The target is an HTH arsR-type domain-containing protein from Alphaproteobacteria, possibly a single domain of it.

Target sequence: MQKLFKALASEPRRRILSYLAAEPLTVGEIADNFEMTLPSISRHLALLKEAGLVREQKRGQYVLYSLAKERLADQLYEFLAPFCPDAQRITDERGRKGGRSKARALN

Starting nanobody (numbered sequentially, like the target): QVQLVESGGGLVQVGGSLRLSCVVSGSLSNSDIFGWYRQAPGKRREMVADILYRGRTYYAGSVKGRFTISRDNAKKTSYLQMNNVKPEDTGVYYCRLDDYGDYWGQGTQVTVSS

Co-folded model of the target and the binder:
């Protein structure tokens, strides 16, 4: 949890995560959205990877970064549960196995 | 259980065209990546192309401009259009689906003849 909040305390790292929420990206594609050098973006990604917030995949001649959505959501839910008035409802709904289904049949 | 089935392989003349298909049984997620990989005899399996759920694509340098990857999410299918094929394109082509799990097809043979 401490690594999570330290990683999120940086505005550039939060922006990187927002871009990755839309789709996976390479370092160069992430860097196109910043006035920062590639080595600087790479250091931010290393910190995000260390915190478990991004997944790094070597795919042939390029490296693709993606958001570790399940891990981020699980950690945030665990942190927020004591503070949220609806935390018990959210936990109960998840425990009910309300498989939301159709997402994979894809339209 | 997710299964991938490739089709469309075969013999093609140098400079010709061939289209490969890969059909997925099971559910897709909106964060999955379809890929095509290939392995020539005596070589390691190498990436050919990737396509993300929303359509962003990546290609190996050796096939860029000649091959086109596409996907139809409604049919759970990925396609690899191979144009202007060369002898070095010969090999077994594998479909890959990367979605929390890592799934591979059994492969389809492509042979480029002169």
């Amino acid at each position: 949890m401490q690594k999570l909040f330290k990683a999120l305390a940086s505005e550039p790292r939060r922006r990187i995560l927002s871009y990755l929420a839309a789709e996976p990206l390479t370092v160069g594609e992430i860097a196109d959205n910043f006035e920062m050098t590639l080595p600087s973006i790479s250091r931010h990604l290393a910190l995000l990877k260390e915190a478990g917030l991004v997944r790094e995949q070597k795919r042939g001649q390029y490296v693709l970064y993606s958001l570790a959505k399940e891990r981020l959501a699980d950690q945030l839910y665990e942190f927020l549960a004591p503070f949220c008035p609806d935390a018990q409802r959210i936990t109960d709904e998840r425990g009910r196995k309300g498989g939301r289904s159709k997402a994979r049949a894809l339209n | 259980q997710v299964q991938l089935v490739e089709s469309g392989g075969g013999l093609v003349q140098v400079g010709g065209s061939l289209r490969l298909s890969c059909v997925v049984s099971g559910s897709l997620s909106n964060s999955d990546i379809f890929g095509w990989y290939r392995q020539a005899p005596g070589k390691r399996r190498e990436m050919v192309a990737d396509i993300l759920y929303r359509g962003r694509t990546y290609y190996a340098g050796s096939v860029k401009g000649r091959f086109t990857i596409s996907r139809d999410n409604a049919k759970k299918t990925s396609y690899l259009q191979m144009n202007n094929v060369k002898p070095e394109d010969t090999g077994v082509y594998y479909c890959r689906l990367d979605d929390y799990g890592d799934y591979w097809g059994q492969g389809t043979q492509v042979t480029v003849s002169s």

Every structure and every effect on binding described here comes from computation rather than from experiment.

## Trial 1: S27H and S29V

With the starting nanobody as the baseline, S27H and S29V in CDR1 leave predicted affinity about level. Neither serine has a steady contact with the target, and neither replacement makes one. Elsewhere, the binder's framework M47 stops packing against target R59, and its CDR2 R56 against target E23, at no evident cost. The baseline is unchanged.

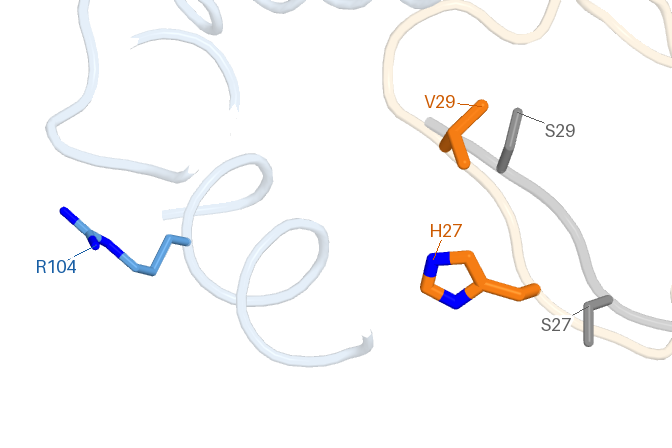
S27H and S29V with target R104; in the close-ups, old side chains are gray, new ones orange and target residues blue. Only one of the repeated predictions is pictured each time, with dashes for its possible hydrogen bonds; a bond that most other predictions lack is treated as absent in the text.

## Trial 2: Y53H and Y58G

Relative to the baseline, Y53H and Y58G in CDR2 greatly weaken the predicted association. Binder Y53 has no stable contact, but Y58 lies against target T26, E29, Y62 and L64 and hydrogen-bonds to E29. The variant cannot be placed reliably on the target. Glycine removes both the ring and its hydroxyl, making Y58G the likelier cause, though the pair does not prove it. Both are discarded.

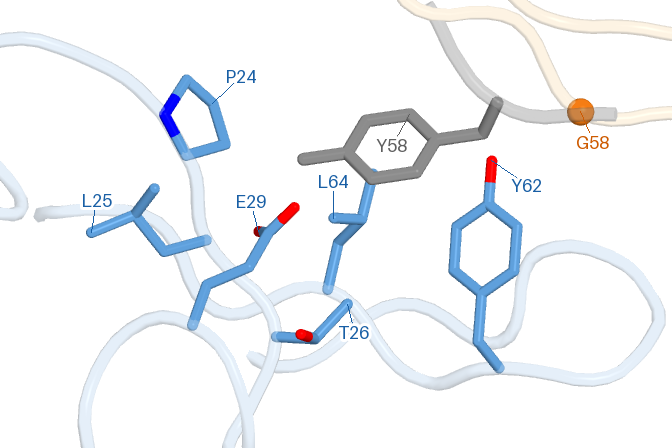
Y58G with target P24, L25, T26, E29, Y62 and L64.

## Trial 3: S29W and N30F

Two substitutions are made in CDR1, S29W and N30F, and the predicted outcome is a decline in binding. Neither original residue touches the target consistently, so lost side-chain contacts do not explain why the variant's position becomes uncertain. Two large aromatics in place of small polar residues may distort the loop. Neither is kept.

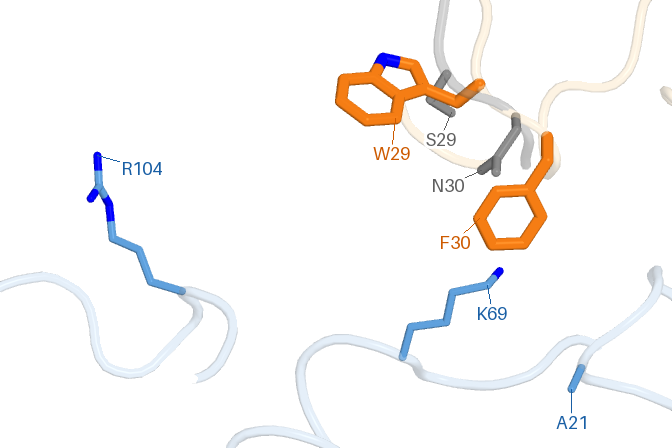
S29W and N30F with target A21, K69 and R104.

## Trial 4: I33F and Y100D

Given I33F in CDR1 and Y100D in CDR3, modelled binding drops sharply. In the baseline, binder I33 packs against target R59, while Y100 only grazes target R55, K69 and E70. No dependable binding arrangement emerges for the variant. Phenylalanine may be too bulky beside R59, but its effect cannot be separated from that of the new charge at position 100. The baseline stays.

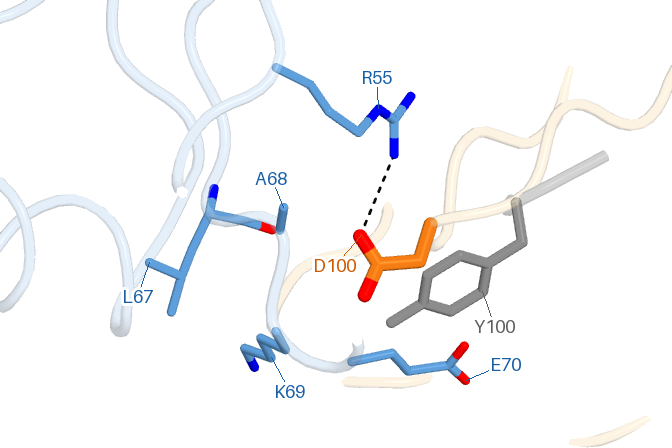
Y100D with target R55, L67, A68, K69 and E70.

## Trial 5: L52F and R56K

With L52F and R56K in CDR2, predicted binding improves over the baseline. Binder L52 packs on target E23 and P24, whereas F52 lies against P24 and L64. Binder R56 forms salt bridges with target E23 and E29, and K56 keeps the one to E29. Binder Y58 gives up its packing on E29 and L64, and M47 its packing on R59.

The larger ring plausibly spans the nonpolar patch between the target's loop proline and strand leucine, while lysine preserves the positive charge that suits the glutamates. Neither can take sole credit, and both enter the baseline.

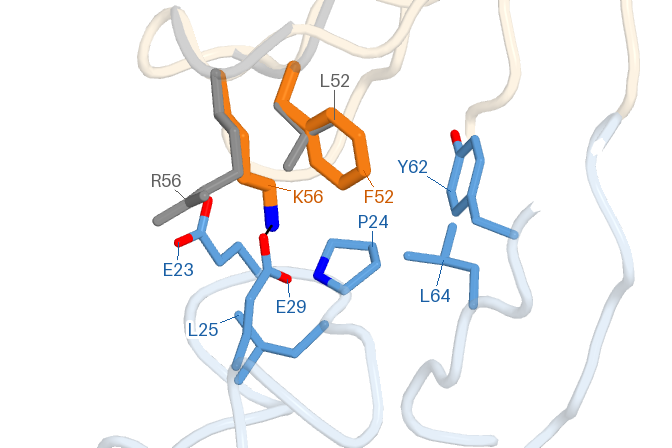
R56K and L52F with target E23, P24, L25, E29, Y62 and L64, the old binder laid onto the new pose.

## Trial 6: D50N and F52Y

Against the new baseline, D50N and F52Y in CDR2 lower predicted affinity by a wide margin. Binder D50 forms a salt bridge with target R59 and a hydrogen bond to Y62, and neutral asparagine cannot maintain the charge pairing. Tyrosine brings a hydroxyl to the nonpolar patch where F52 meets target P24 and L64. Either could explain why the variant finds no well-defined position. Both are set aside.

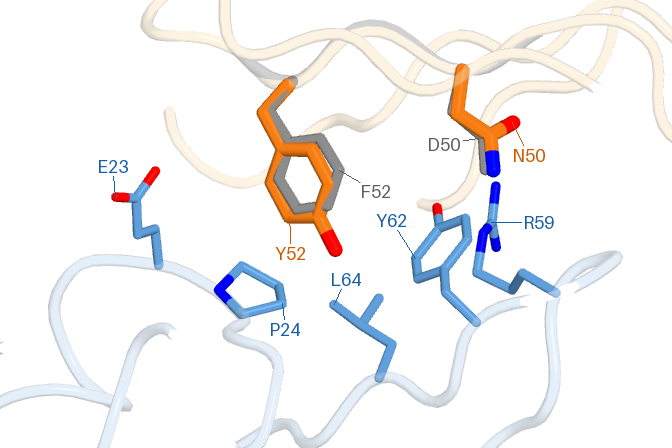
F52Y and D50N with target E23, P24, R59, Y62 and L64, the variant laid onto the earlier design's pose.

## Trial 7: Y100I and Y103W

Relative to the baseline, Y100I and Y103W in CDR3 weaken the computed association. Binder Y100 now packs against target K69, whereas I100 merely brushes E70. Position 103 makes no lasting contact as either tyrosine or tryptophan. Losing the lysine contact is a reasonable explanation, although an indirect effect of W103 remains possible. The baseline is retained.

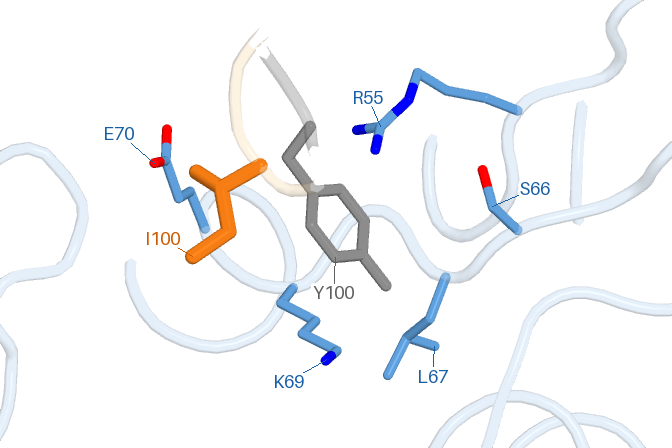
Y100I with target R55, S66, L67, K69 and E70.

## Trial 8: I33F and Y100F

The binder receives I33F and Y100F, and the predicted result is a steep decline in binding. Baseline I33 sits against target P24 and R59, and Y100 against target K69. The variant's placement is unresolved. Y100F removes only a hydroxyl, and I33F has now accompanied a large loss with two different partners, so crowding at position 33 is the leading suspect. Neither is adopted.

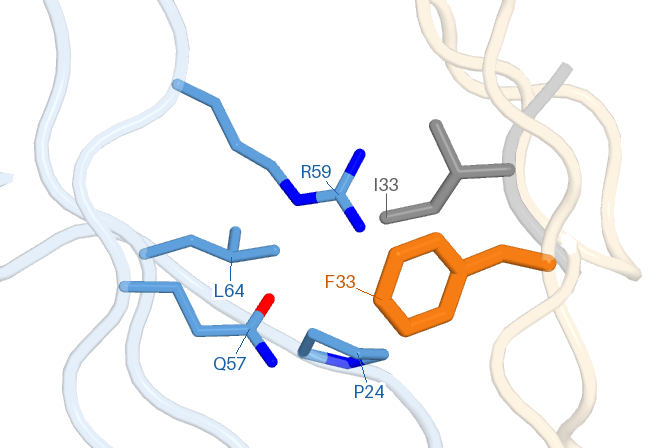
I33F with target P24, Q57, R59 and L64.

## Trial 9: S31T

Given S31T alone in CDR1, predicted binding rises. Binder S31 only skims target P24 and K69, whereas T31 hydrogen-bonds to K69. Binder K56 also gains a salt bridge with target E23. Threonine retains the hydroxyl and adds a methyl branch, which may hold it in a better orientation toward the lysine. The gain belongs to this one substitution, which joins the baseline.

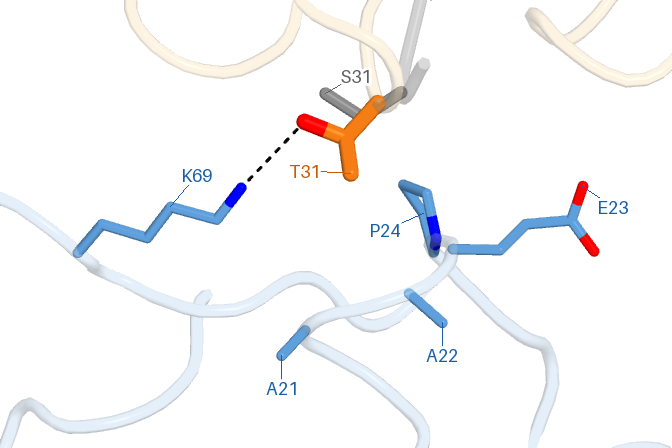
S31T with target A21, A22, E23, P24 and K69.

## Trial 10: Y100D and G101E

With Y100D and G101E in CDR3, modelled binding improves over the baseline. Binder Y100 packs on target K69 and by now hydrogen-bonds to it too. D100 keeps the packing and hydrogen-bonds instead to the backbone of target E70. Position 101 goes from no steady contact to lying near E70, and binder D99 gains a salt bridge with K69.

A more acidic loop may engage the lysine well enough to outweigh repulsion between both new carboxylates and E70. The result also points to I33F as the problem in trial 4. Both substitutions are carried forward, their separate contributions unknown.

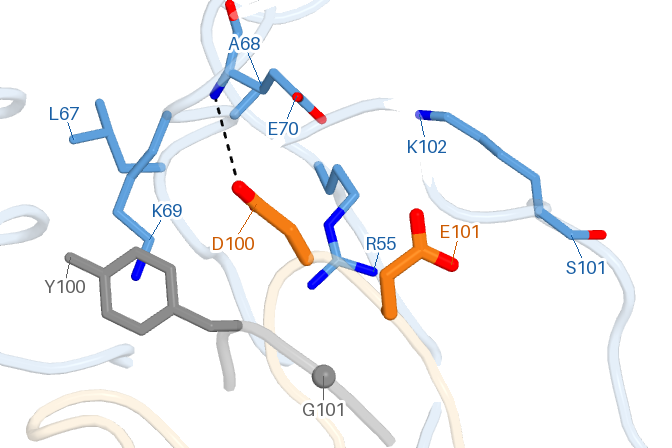
Y100D and G101E with target R55, L67, A68, K69, E70, S101 and K102.

## Trial 11: I33V

In CDR1, I33V keeps predicted affinity roughly at baseline. Binder I33 packs on target P24 and R59, while the shorter valine makes only glancing contact with those residues and L64. Binder M47 regains its packing on R59, which may compensate. The site appears to tolerate a slightly smaller branched hydrophobic residue, but with no clear gain, I33 stays.

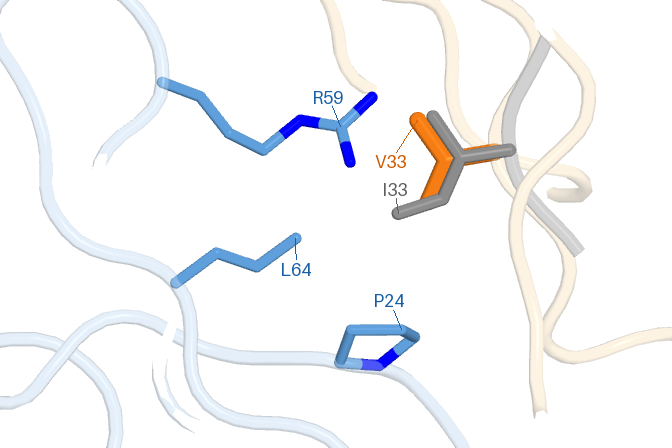
I33V with target P24, R59 and L64.

## Trial 12: Y58W and D98F

Relative to the baseline, Y58W in CDR2 and D98F in CDR3 severely weaken the predicted association. Binder Y58 hydrogen-bonds to target E29 and packs on Y62. Binder D98 forms salt bridges with target R55 and R59 and hydrogen-bonds to Q57. Tryptophan is bulkier and lacks the hydroxyl, while phenylalanine offers no charge to the arginines. Either loss could account for the absence of a credible docked arrangement, and both are dropped.

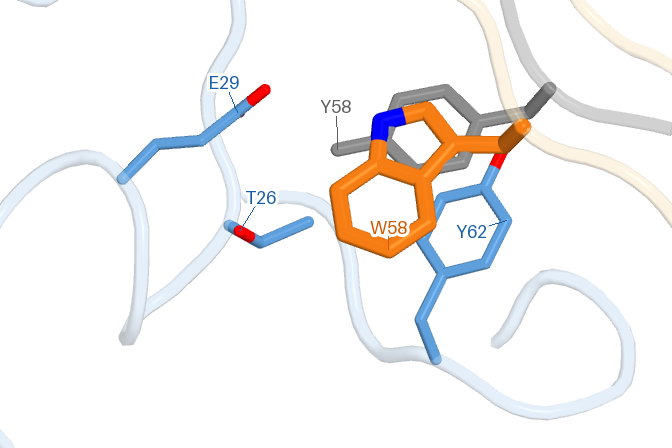
Y58W with target T26, E29 and Y62.

## Trial 13: I33Q

A single substitution, I33Q, is made in CDR1, and the predicted outcome is a large decline in binding. The isoleucine that rests on target P24 and R59 becomes a longer, polar residue, and the binder no longer settles convincingly on the target. Together with the valine and phenylalanine variants, this suggests a site that needs a compact nonpolar side chain. The baseline keeps I33.

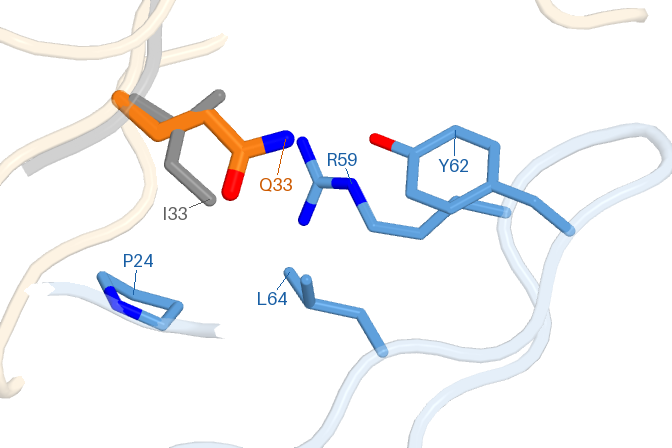
I33Q with target P24, R59, Y62 and L64, the variant laid onto the earlier design's pose.

## Trial 14: S29I and D102N

Given S29I in CDR1 and D102N in CDR3, computed binding falls steeply. Binder S29 lightly touches target K69, and I29 has no steady contact. Binder D102 has none either, while N102 just reaches target R55 and Q57. Larger changes occur elsewhere: binder D99 loses its salt bridge with K69, D100 its packing on K69, and F52 its packing on target E23. The loops may have shifted, though the contacts do not show which substitution is responsible. Neither is retained.

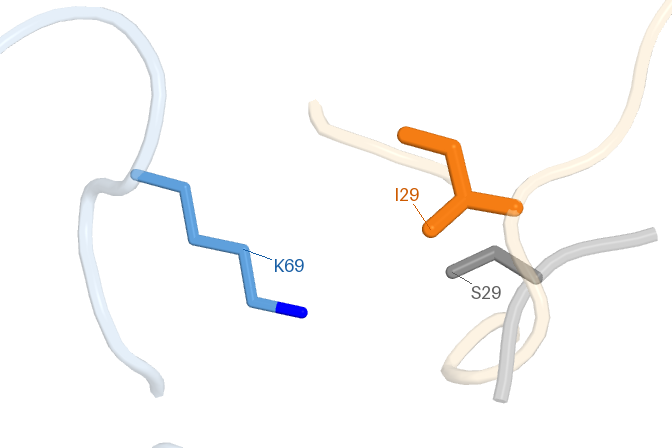
S29I with target K69.

## Trial 15: F52D and D102F

With F52D in CDR2 and D102F in CDR3, predicted binding deteriorates greatly versus the baseline. Binder F52 covers target E23, P24 and L64, while D102 has no regular contact. The variant's binding mode is uncertain. Aspartate would strip away the nonpolar packing and put a negative charge near E23. However, both substitutions at position 102 have accompanied large losses, so D102F may contribute. The baseline stands.

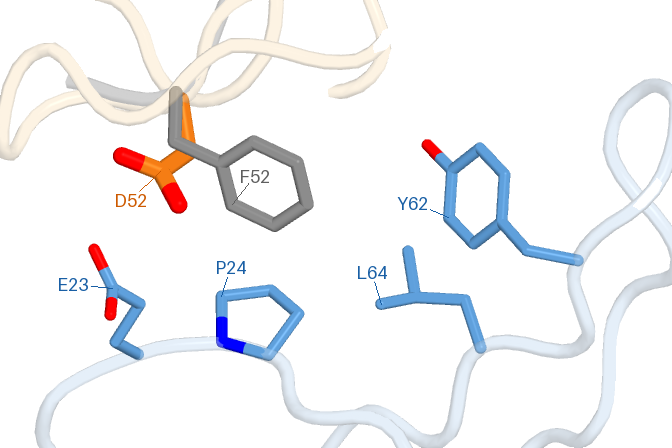
F52D with target E23, P24, Y62 and L64, the variant laid onto the earlier design's pose.

## Trial 16: F52Y and Y58R

In CDR2, F52Y and Y58R lower predicted affinity far below baseline. Binder F52 packs on target E23, P24 and L64, and Y58 engages target E29 and Y62. No trustworthy placement is found for the variant. Arginine could in principle pair with E29, but it gives up the ring against Y62, and the hydroxyl at position 52 may again be unwelcome. Both are discarded.

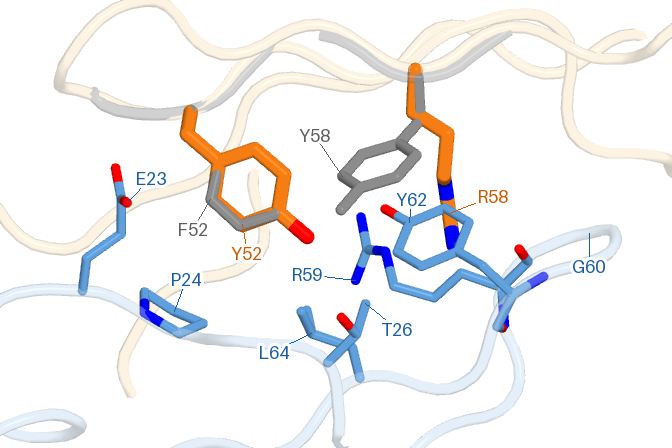
F52Y and Y58R with target E23, P24, T26, R59, G60, Y62 and L64, the variant laid onto the earlier design's pose.

## The resulting design

The best design comes from trial 10 and carries S31T, L52F, R56K, Y100D and G101E. It is predicted to bind far better than the starting nanobody, with moderate confidence in the modelled interface.

Final sequence: QVQLVESGGGLVQVGGSLRLSCVVSGSLSNTDIFGWYRQAPGKRREMVADIFYRGKTYYAGSVKGRFTISRDNAKKTSYLQMNNVKPEDTGVYYCRLDDDEDYWGQGTQVTVSS

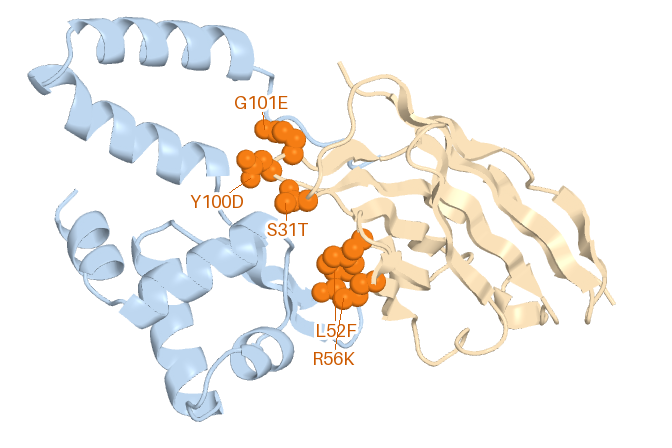
The whole final complex, with the target pale blue, the binder pale orange and side chains that differ from the start as orange spheres.

## What the target wants

The predictions favor charges matched to each part of the target. Binder D50 and D98 pair with the strand arginines, both reaching R59 and D98 also R55. Target K69 is served by the hydroxyl of binder T31 and an acidic CDR3, with D99 forming the salt bridge and D100 packing alongside. Target E23 and E29 suit a positive residue at binder position 56, here lysine.

Between these charges, the predictions favor closely fitted packing: phenylalanine at binder position 52 over target P24 and L64, isoleucine or valine at 33 beside P24 and R59, and tyrosine at 58 to meet Y62 and hydrogen-bond to E29.

They argue against glutamine at binder position 33. Less certainly, because the substitutions come in pairs, they also disfavor phenylalanine at 33, polar groups at 52, replacing Y58, two bulky aromatics at 29 and 30, and removing the negative charge at 50, 98 or 102.